# Substitutions in a helical minibinder against a Leuconostoc MmcQ/YjbR family protein

Target, a MmcQ/YjbR family DNA-binding protein from Leuconostoc: MKRFESFGNQLPHAKVYYRIDWETVYFDLDGKMFGLMSPKADNNTLLTLKGDPEANIIMRELYNDVIPGYHTNKKHWNSIRLNTTELSDTEVEKMIKKSYDLVWLNLPQSVKDRLRNGA

Starting 80-residue binder: MSEELFADLDERELLFLSTLIFLYELVAERIERFEAAASGSRPRQEALARSARIMRLLDRRFETMLARFEERRERRRRRQ

Co-folded model of the target and the binder:
Amino acid sequence: MKRFESFGNQLPHAKVYYRIDWETVYFDLDGKMFGLMSPKADNNTLLTLKGDPEANIIMRELYNDVIPGYHTNKKHWNSIRLNTTELSDTEVEKMIKKSYDLVWLNLPQSVKDRLRNGA
Amino acid sequence: MSEELFADLDERELLFLSTLIFLYELVAERIERFEAAASGSRPRQEALARSARIMRLLDRRFETMLARFEERRERRRRRQ
């Protein structure tokens, strides 16, 4: 959990923080979600990430620990069981980066310009 | 295939290409893993068959992506 929070926080303009109202760790890019991490009492923590719809289907076919996004749009979001032995931490980090890139891509150009020019 | 086809990809096209490459790498590593396992087991055979099906799907998606890149290049040339 701590590794992926740190990774998300290192992405440009990203903030990773606990949301009391959602009871989750929220991965934030300029007010847009690119990830959601639900600490569960049974140690079955889910990391929910945005992905290309066809890639999401393929990932679920490849990995038992990748499932349709829990309480999210299931076309655009997958959840990863973080107690997995099927995916390495590096592979999960690549999935976080791809979720970030999709959210960045869909930001309005004026927002992208503002972020590039300032803090 | 011409290097020119890939020379002018926008952010969206680059992301889709990198995603496809990532998926190819995952499937290739999965095939290596199951080929190294004890031969003849039913779970191994099923995993390899699934990986082969997914590889064919990725190949079709790659072909579709290339066709879209070529169409965009052709539209740009006609406008110039």

The site was mostly helical. Target Ala55, Ile58, Met59, Leu62 and Met95 formed a hydrophobic surface, with acidic Asp52, Glu54 and Glu91 nearby and Lys98, Leu102, Leu105, Lys112 and Arg116 further along. The binder met it with its second and third helices.

All structures and effects on binding came from computational prediction, and none was measured. Each variant was built on, and compared with, the best design so far. Substitutions always refer to the binder.

## p.Leu57Tyr and p.Phe62Val

Binder Leu57 rested on target Ile58, while binder Phe62 had no consistent contact. The pair was predicted to stabilize the complex and was carried forward. Tyr57 kept the packing and hydrogen-bonded to target Glu54, plausibly suiting this boundary between apolar and acidic surface. Val62 made no lasting contact, though its contribution was not tested separately.

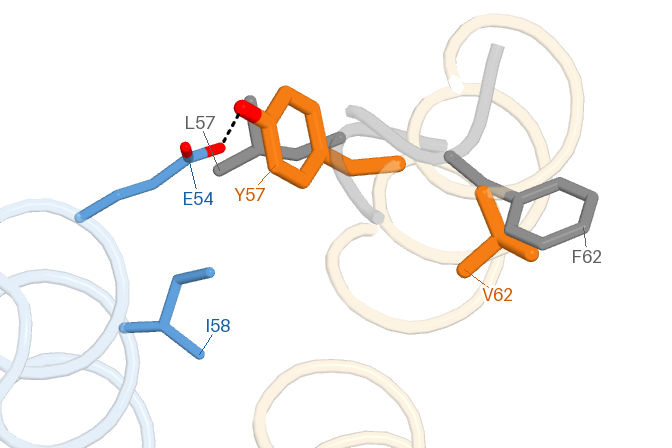
Binder p.Leu57Tyr and p.Phe62Val with target Glu54 and Ile58, showing old side chains in gray, new ones in orange and target residues in blue. Throughout, dashed lines are the polar contacts of just the one model drawn; only those that persist from model to model count as bonds in the text.

## p.Ile54Ala and p.Leu58Lys

Binder Ile54 lay against target Glu61 and Leu62, and binder Leu58 grazed target Ile58. Computed binding dropped sharply. Ala54 reached only Leu62, and Lys58 found no stable partner, so lost hydrophobic bulk was a likely cause.

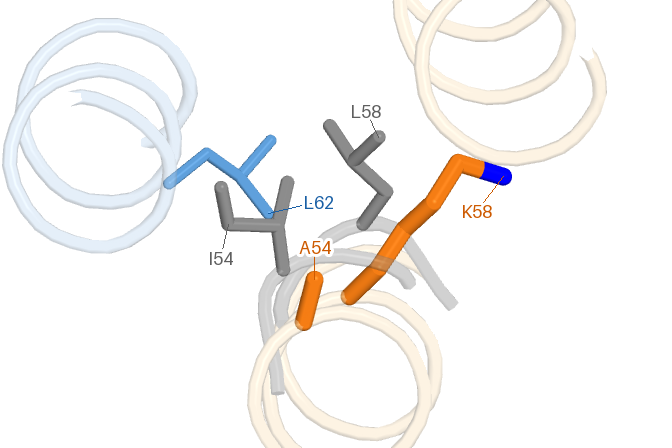
Binder p.Ile54Ala and p.Leu58Lys near target Leu62, with the old binder superposed on the new pose.

## p.Phe22Leu, p.Leu26Val and p.Tyr57His

Binder Phe22 covered target Lys94, Met95 and Lys98, Leu26 met target Met59 and Glu91, and Tyr57 spanned target Glu54 and Ile58. The calculation strongly disfavored this variant. Leu22 retained only Lys94, Val26 shifted to target Tyr63, and His57 kept the hydrogen bond but left Ile58. Shrinking all three together probably loosened the packing.

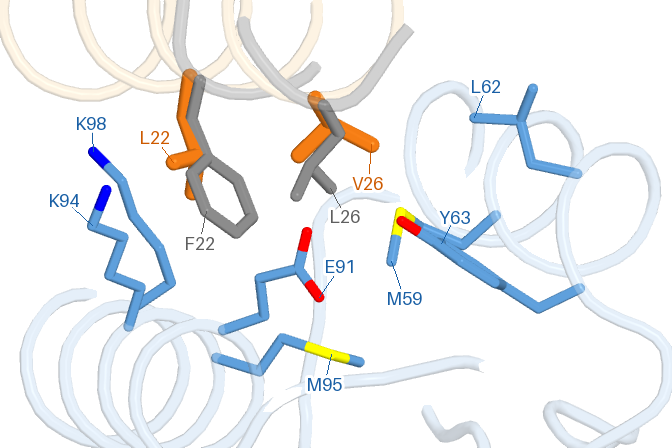
Binder p.Phe22Leu and p.Leu26Val among target Met59, Tyr63, Glu91, Lys94, Met95 and Lys98.

## p.Ser18Gly and p.Leu26Phe

Binder Ser18 hydrogen-bonded to target Lys98, and Leu26 sat against target Met59 and Glu91. This variant was predicted to bind far more weakly, even though Phe26 additionally reached target Tyr63, Leu87, Lys94 and Met95. Gly18 lost the hydrogen bond and may have weakened the helix, or the ring may have crowded the interface.

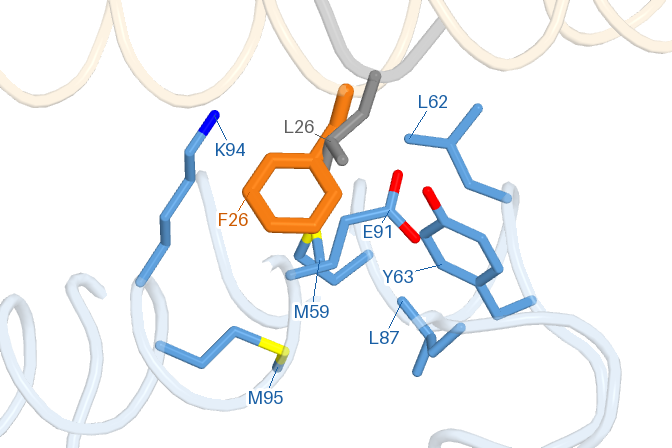
Binder p.Leu26Phe amid target Met59, Tyr63, Leu87, Glu91, Lys94 and Met95.

## p.Arg12Met, p.Glu29Ile and p.Arg30Met

Binder Arg12 touched target Leu105 and hydrogen-bonded to Asn106. Binder Glu29 brushed target Glu91, while Arg30 contacted target Leu62 and Tyr63, bonding to the Leu62 backbone. The substitutions were predicted to be very harmful. Ile29 still only brushed Glu91, and the methionines kept some packing but could not replace the arginines' hydrogen bonds, a likely cost.

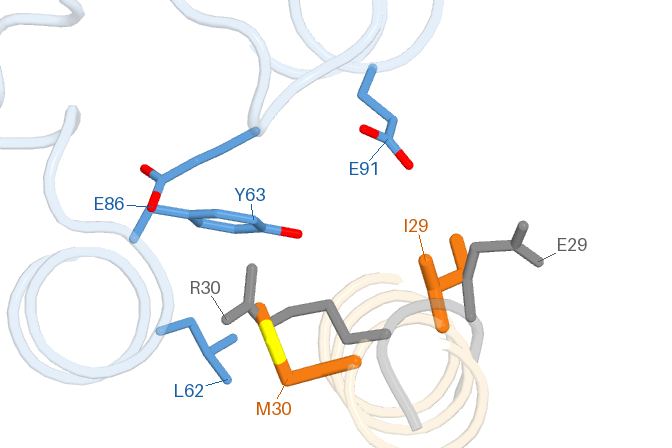
Binder p.Arg30Met and p.Glu29Ile beside target Leu62, Tyr63, Glu86 and Glu91.

## p.Phe22Tyr, p.Leu23Tyr and p.Arg61Lys

Binder Phe22 lay over target Lys94, Met95 and Lys98, Leu23 nestled against target Ala55, Ile58 and Met59, and Arg61 formed a salt bridge with target Glu54. Computed binding fell steeply, and the binder could not be placed reliably. Tyrosine may have been too bulky for Leu23's niche, but no trustworthy contacts were available to check this.

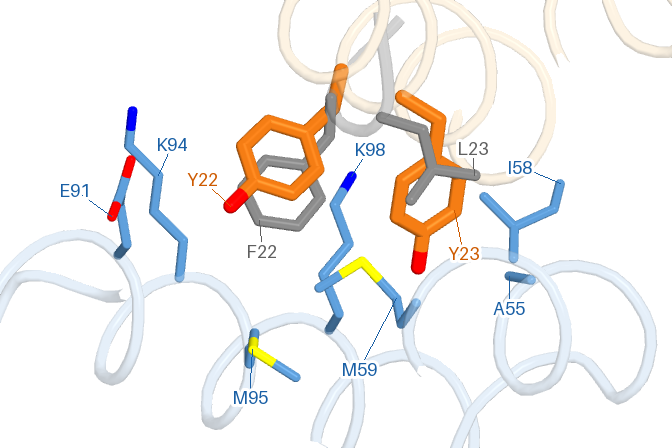
Binder p.Phe22Tyr and p.Leu23Tyr with target Ala55, Ile58, Met59, Lys94, Met95 and Lys98.

## p.Arg12Glu and p.Glu13Asp

Binder Arg12 engaged target Leu105 and Asn106, whereas Glu13 had no regular partner. The pair was predicted to destabilize the complex greatly. Neither new residue held a contact, and binder Glu11 lost its salt bridge to target Lys112. Aspartate's poor helix propensity may have unsettled this end of the helix.

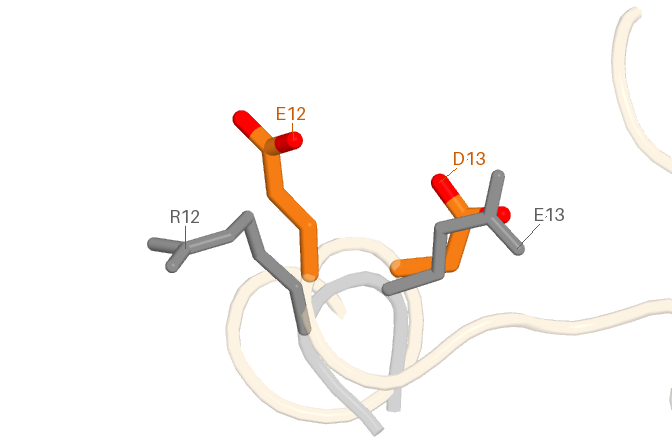
Binder p.Arg12Glu and p.Glu13Asp, with the old binder superposed on the new pose and no target residue near enough to draw.

## p.Arg12Met and p.Tyr57His

Binder Arg12 contacted target Leu105 and Asn106, and Tyr57 contacted target Glu54 and Ile58. The calculation disfavored the combination. Met12 gave up Asn106, His57 gave up Ile58, and binder Glu11 parted from target Lys112. Any of these losses could have contributed.

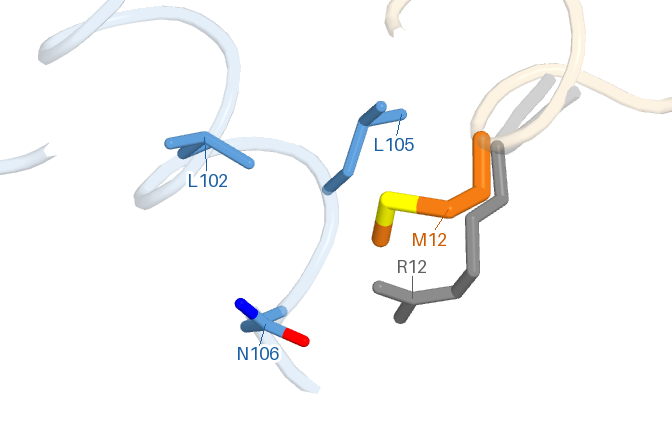
Binder p.Arg12Met near target Leu102, Leu105 and Asn106.

## p.Leu15Phe, p.Leu26Arg and p.Leu58His

Binder Leu15 leaned on target Asp101 and Leu102, Leu26 on target Met59 and Glu91, and Leu58 only lightly on target Ile58. Much weaker binding was predicted. Phe15 spread onto target Lys98 and Leu105, while His58 remained marginal. Arg26 paired with Glu91 but approached the like-charged target Lys94. Binder Tyr57 lost its contacts, suggesting that the added bulk displaced the binder.

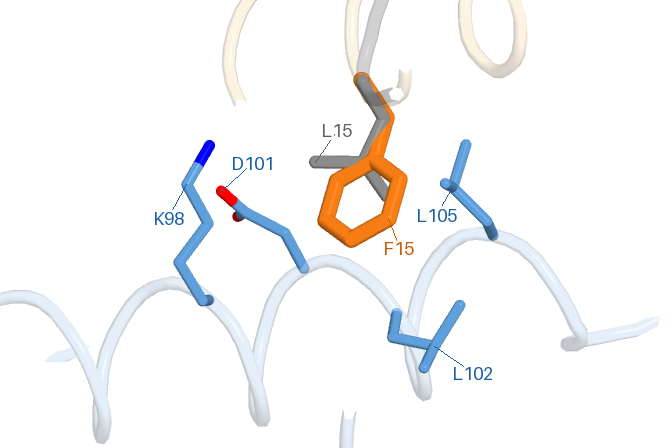
Binder p.Leu15Phe against target Lys98, Asp101, Leu102 and Leu105.

## p.Leu15Gln, p.Phe16Tyr and p.Leu23Phe

Binder Leu15 touched target Asp101 and Leu102, Phe16 touched target Asp52, and Leu23 met target Ala55, Ile58 and Met59. This set was heavily disfavored by the calculation, which gave no dependable binding geometry. Another ring at position 23 pointed to crowding, although polar Gln15 was also a suspect.

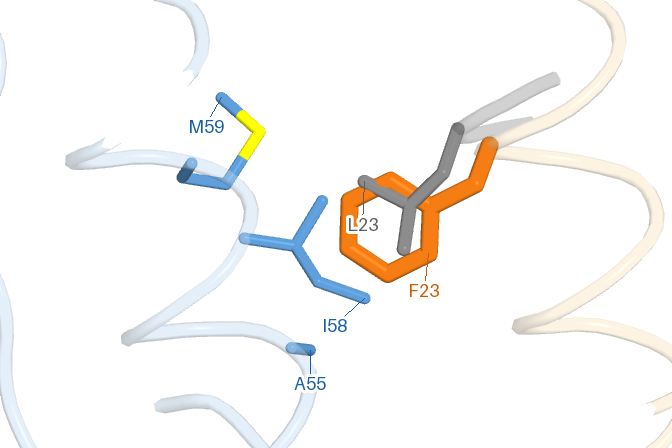
Binder p.Leu23Phe with target Ala55, Ile58 and Met59.

## p.Arg12Ser, p.Phe22Val and p.Arg61Ile

Binder Arg12 reached target Leu105 and Asn106, Phe22 covered target Lys94, Met95 and Lys98, and Arg61 paired with target Glu54. Computed binding went down. Ser12 scarcely met Leu105, Val22 lost its contacts, and Ile61 touched Glu54 without a salt bridge. Lost reach and charge pairing were plausible causes.

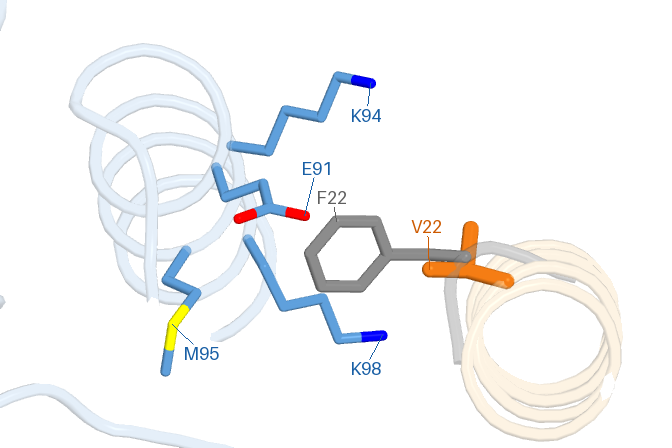
Binder p.Phe22Val near target Glu91, Lys94, Met95 and Lys98.

## p.Arg12Glu and p.Phe22Leu

Binder Arg12 again started on target Leu105 and Asn106, and Phe22 on target Lys94, Met95 and Lys98. The pair was predicted to be harmless, with no clear gain, and was not kept. Glu12 still touched Leu105, and Leu22 held both lysines. Both substitutions thus seemed tolerable, shifting suspicion for their earlier results toward the accompanying changes.

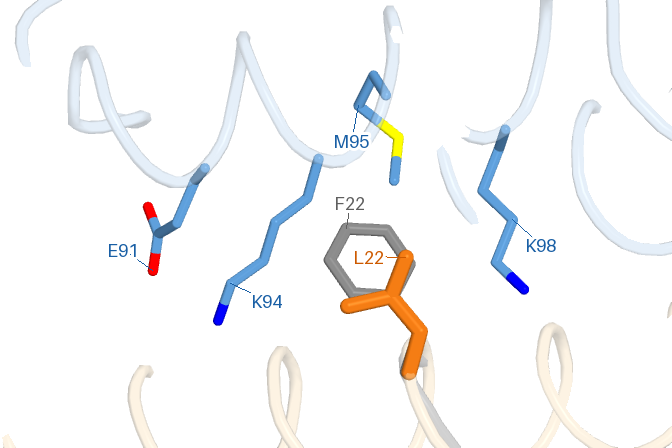
Binder p.Phe22Leu beside target Glu91, Lys94, Met95 and Lys98.

## p.Glu11Ile and p.Ser18Asp

Binder Glu11 touched target Leu105 and formed salt bridges with Lys112 and Arg116, while binder Ser18 hydrogen-bonded to target Lys98. The variant was predicted to bind more weakly. Ile11 retained only Leu105, and Asp18's new salt bridge to Lys98 apparently did not compensate.

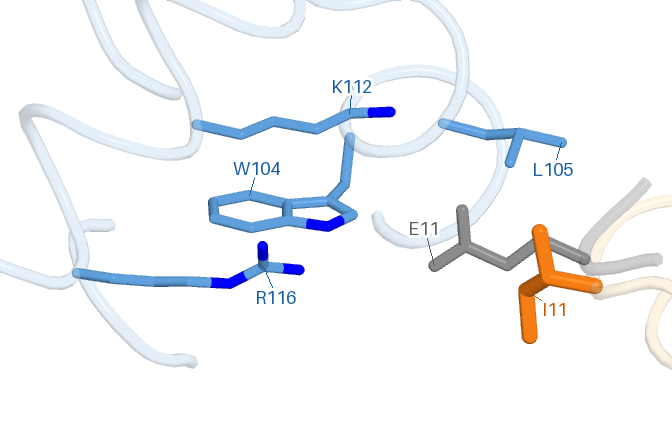
Binder p.Glu11Ile with target Trp104, Leu105, Lys112 and Arg116.

## p.Arg12Lys, p.Phe16Tyr and p.Phe22Asn

Binder Arg12 met target Leu105 and Asn106, Phe16 met target Asp52, and Phe22 met target Lys94, Met95 and Lys98. The changes were predicted to be harmful. Lys12 kept only Leu105, and Tyr16 hydrogen-bonded to target Glu54. Asn22 merely skimmed Lys98, probably leaving apolar surface uncovered.

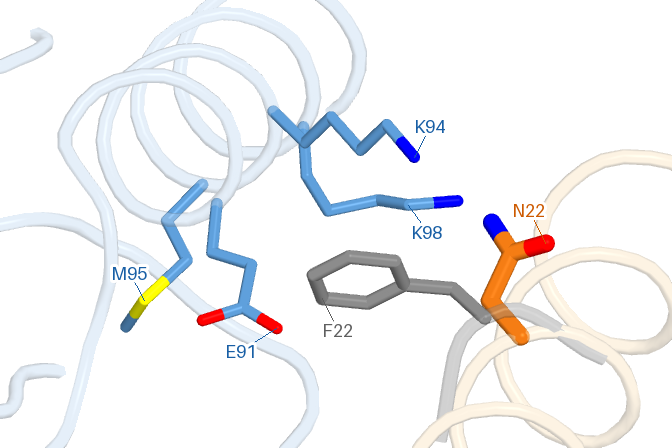
Binder p.Phe22Asn near target Glu91, Lys94, Met95 and Lys98.

## p.Leu23Arg, p.Arg30Tyr and p.Ser51Thr

Binder Leu23 sat among target Ala55, Ile58 and Met59, Arg30 engaged target Leu62 and Tyr63, and Ser51 just reached Leu62. Computed binding plunged, and the binder's placement was uncertain. Arginine was plausibly too long and polar for the hydrophobic niche, though its effect was not isolated.

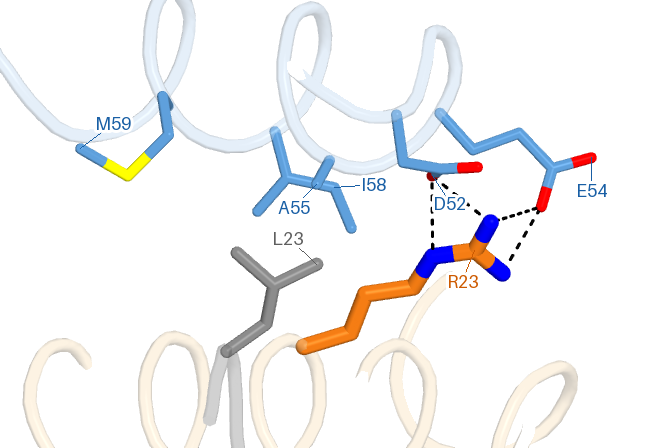
Binder p.Leu23Arg with target Asp52, Glu54, Ala55, Ile58 and Met59.

## p.Phe16His and p.Arg61Tyr

Binder Phe16 rested on target Asp52, and Arg61 paired with target Glu54. A large destabilization of the complex was predicted. His16 hardly reached Asp52 and Tyr61 had no lasting contact, which likely left this acidic patch poorly matched.

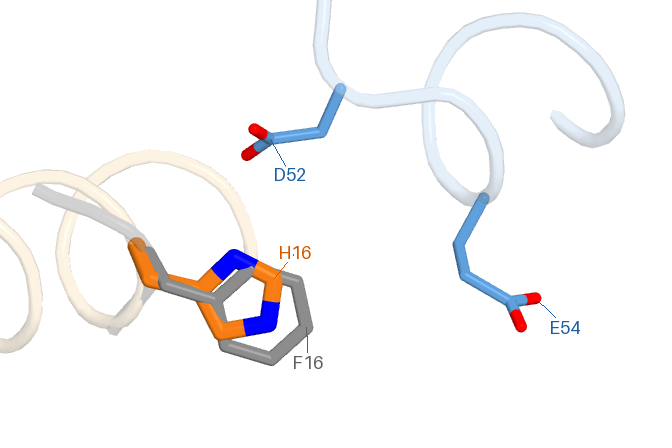
Binder p.Phe16His beside target Asp52 and Glu54.

## p.Phe16Lys, p.Phe22Leu and p.Ala52Gln

Binder Phe16 touched target Asp52, Phe22 covered target Lys94, Met95 and Lys98, and binder Ala52 had no consistent contact. This variant was predicted to bind more tightly and became the best design so far. Lys16 formed salt bridges with target Asp52 and Glu54, Leu22 preserved the phenylalanine's contacts, and Gln52 stayed unengaged. Binder Arg33 also paired with target Glu91. Charge complementarity at position 16 was an attractive explanation, but lysine was never tested alone.

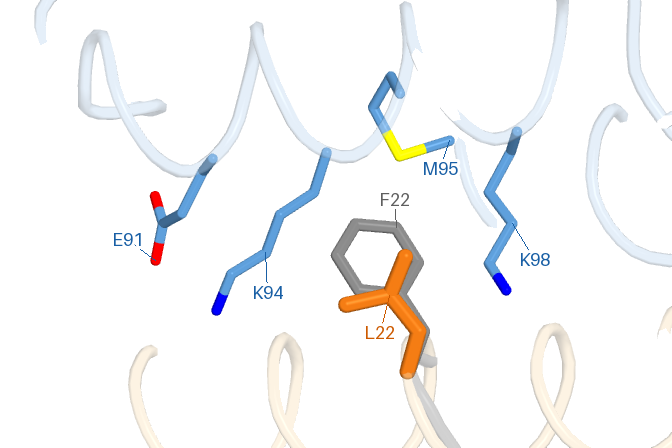
Binder p.Phe22Leu against target Glu91, Lys94, Met95 and Lys98.

## p.Ile54Val and p.Arg61Asn

Binder Ile54 contacted target Glu61 and Leu62, and binder Arg61 paired with target Glu54. The calculation disfavored these substitutions. Val54 kept only Leu62, Asn61 offered a neutral hydrogen bond in place of the salt bridge, and binder Arg33 left target Glu91. Shorter reach and lost charge probably both mattered.

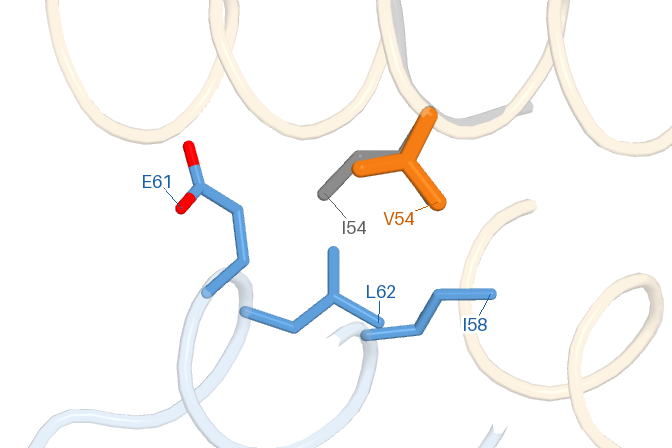
Binder p.Ile54Val near target Ile58, Glu61 and Leu62.

## What the predictions favored

The best design overall carried p.Phe16Lys, p.Phe22Leu, p.Ala52Gln, p.Leu57Tyr and p.Phe62Val. It had a confidently modelled interface and was predicted to bind far more tightly than the starting design.

Final binder: MSEELFADLDERELLKLSTLILLYELVAERIERFEAAASGSRPRQEALARSQRIMRYLDRRVETMLARFEERRERRRRRQ

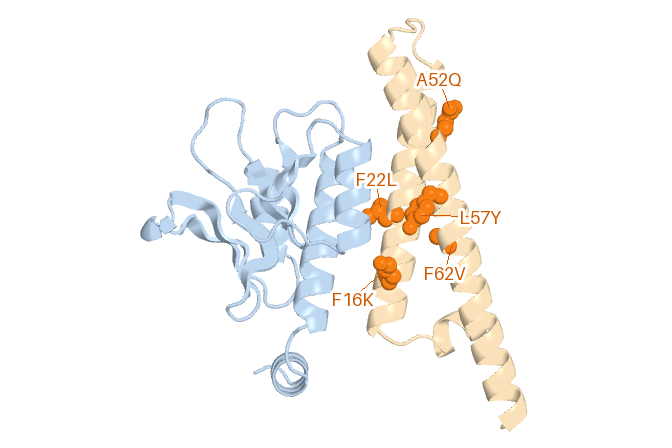
The final complex, with the target in pale blue, the binder in pale orange and side chains differing from the start as orange spheres.

Although substitutions always came in groups, the predictions favored a consistent pattern: a medium-sized hydrophobic center. Binder Leu23 lay on target Ala55, Ile58 and Met59, and Val27 and Ile54 on target Leu62, supported by binder Leu15 and Leu26. Binder position 22 accepted leucine or phenylalanine over target Lys94, Met95 and Lys98.

Around that center, they favored matched polar groups. Binder Lys16, Tyr57 and Arg61 faced the target's Asp52/Glu54 patch, Glu11 paired with target Lys112 and Arg116, and Ser18 bonded to target Lys98. Binder Arg30 met the target Leu62 backbone and Glu86, and Arg33 met target Glu91.

The calculation disfavored variants that enlarged binder Leu23, replaced Leu26, shrank Ile54, put valine or asparagine at position 22, or replaced Glu11, Arg30 or Arg61. Extra contacts from bulkier side chains did not by themselves mean tighter predicted binding.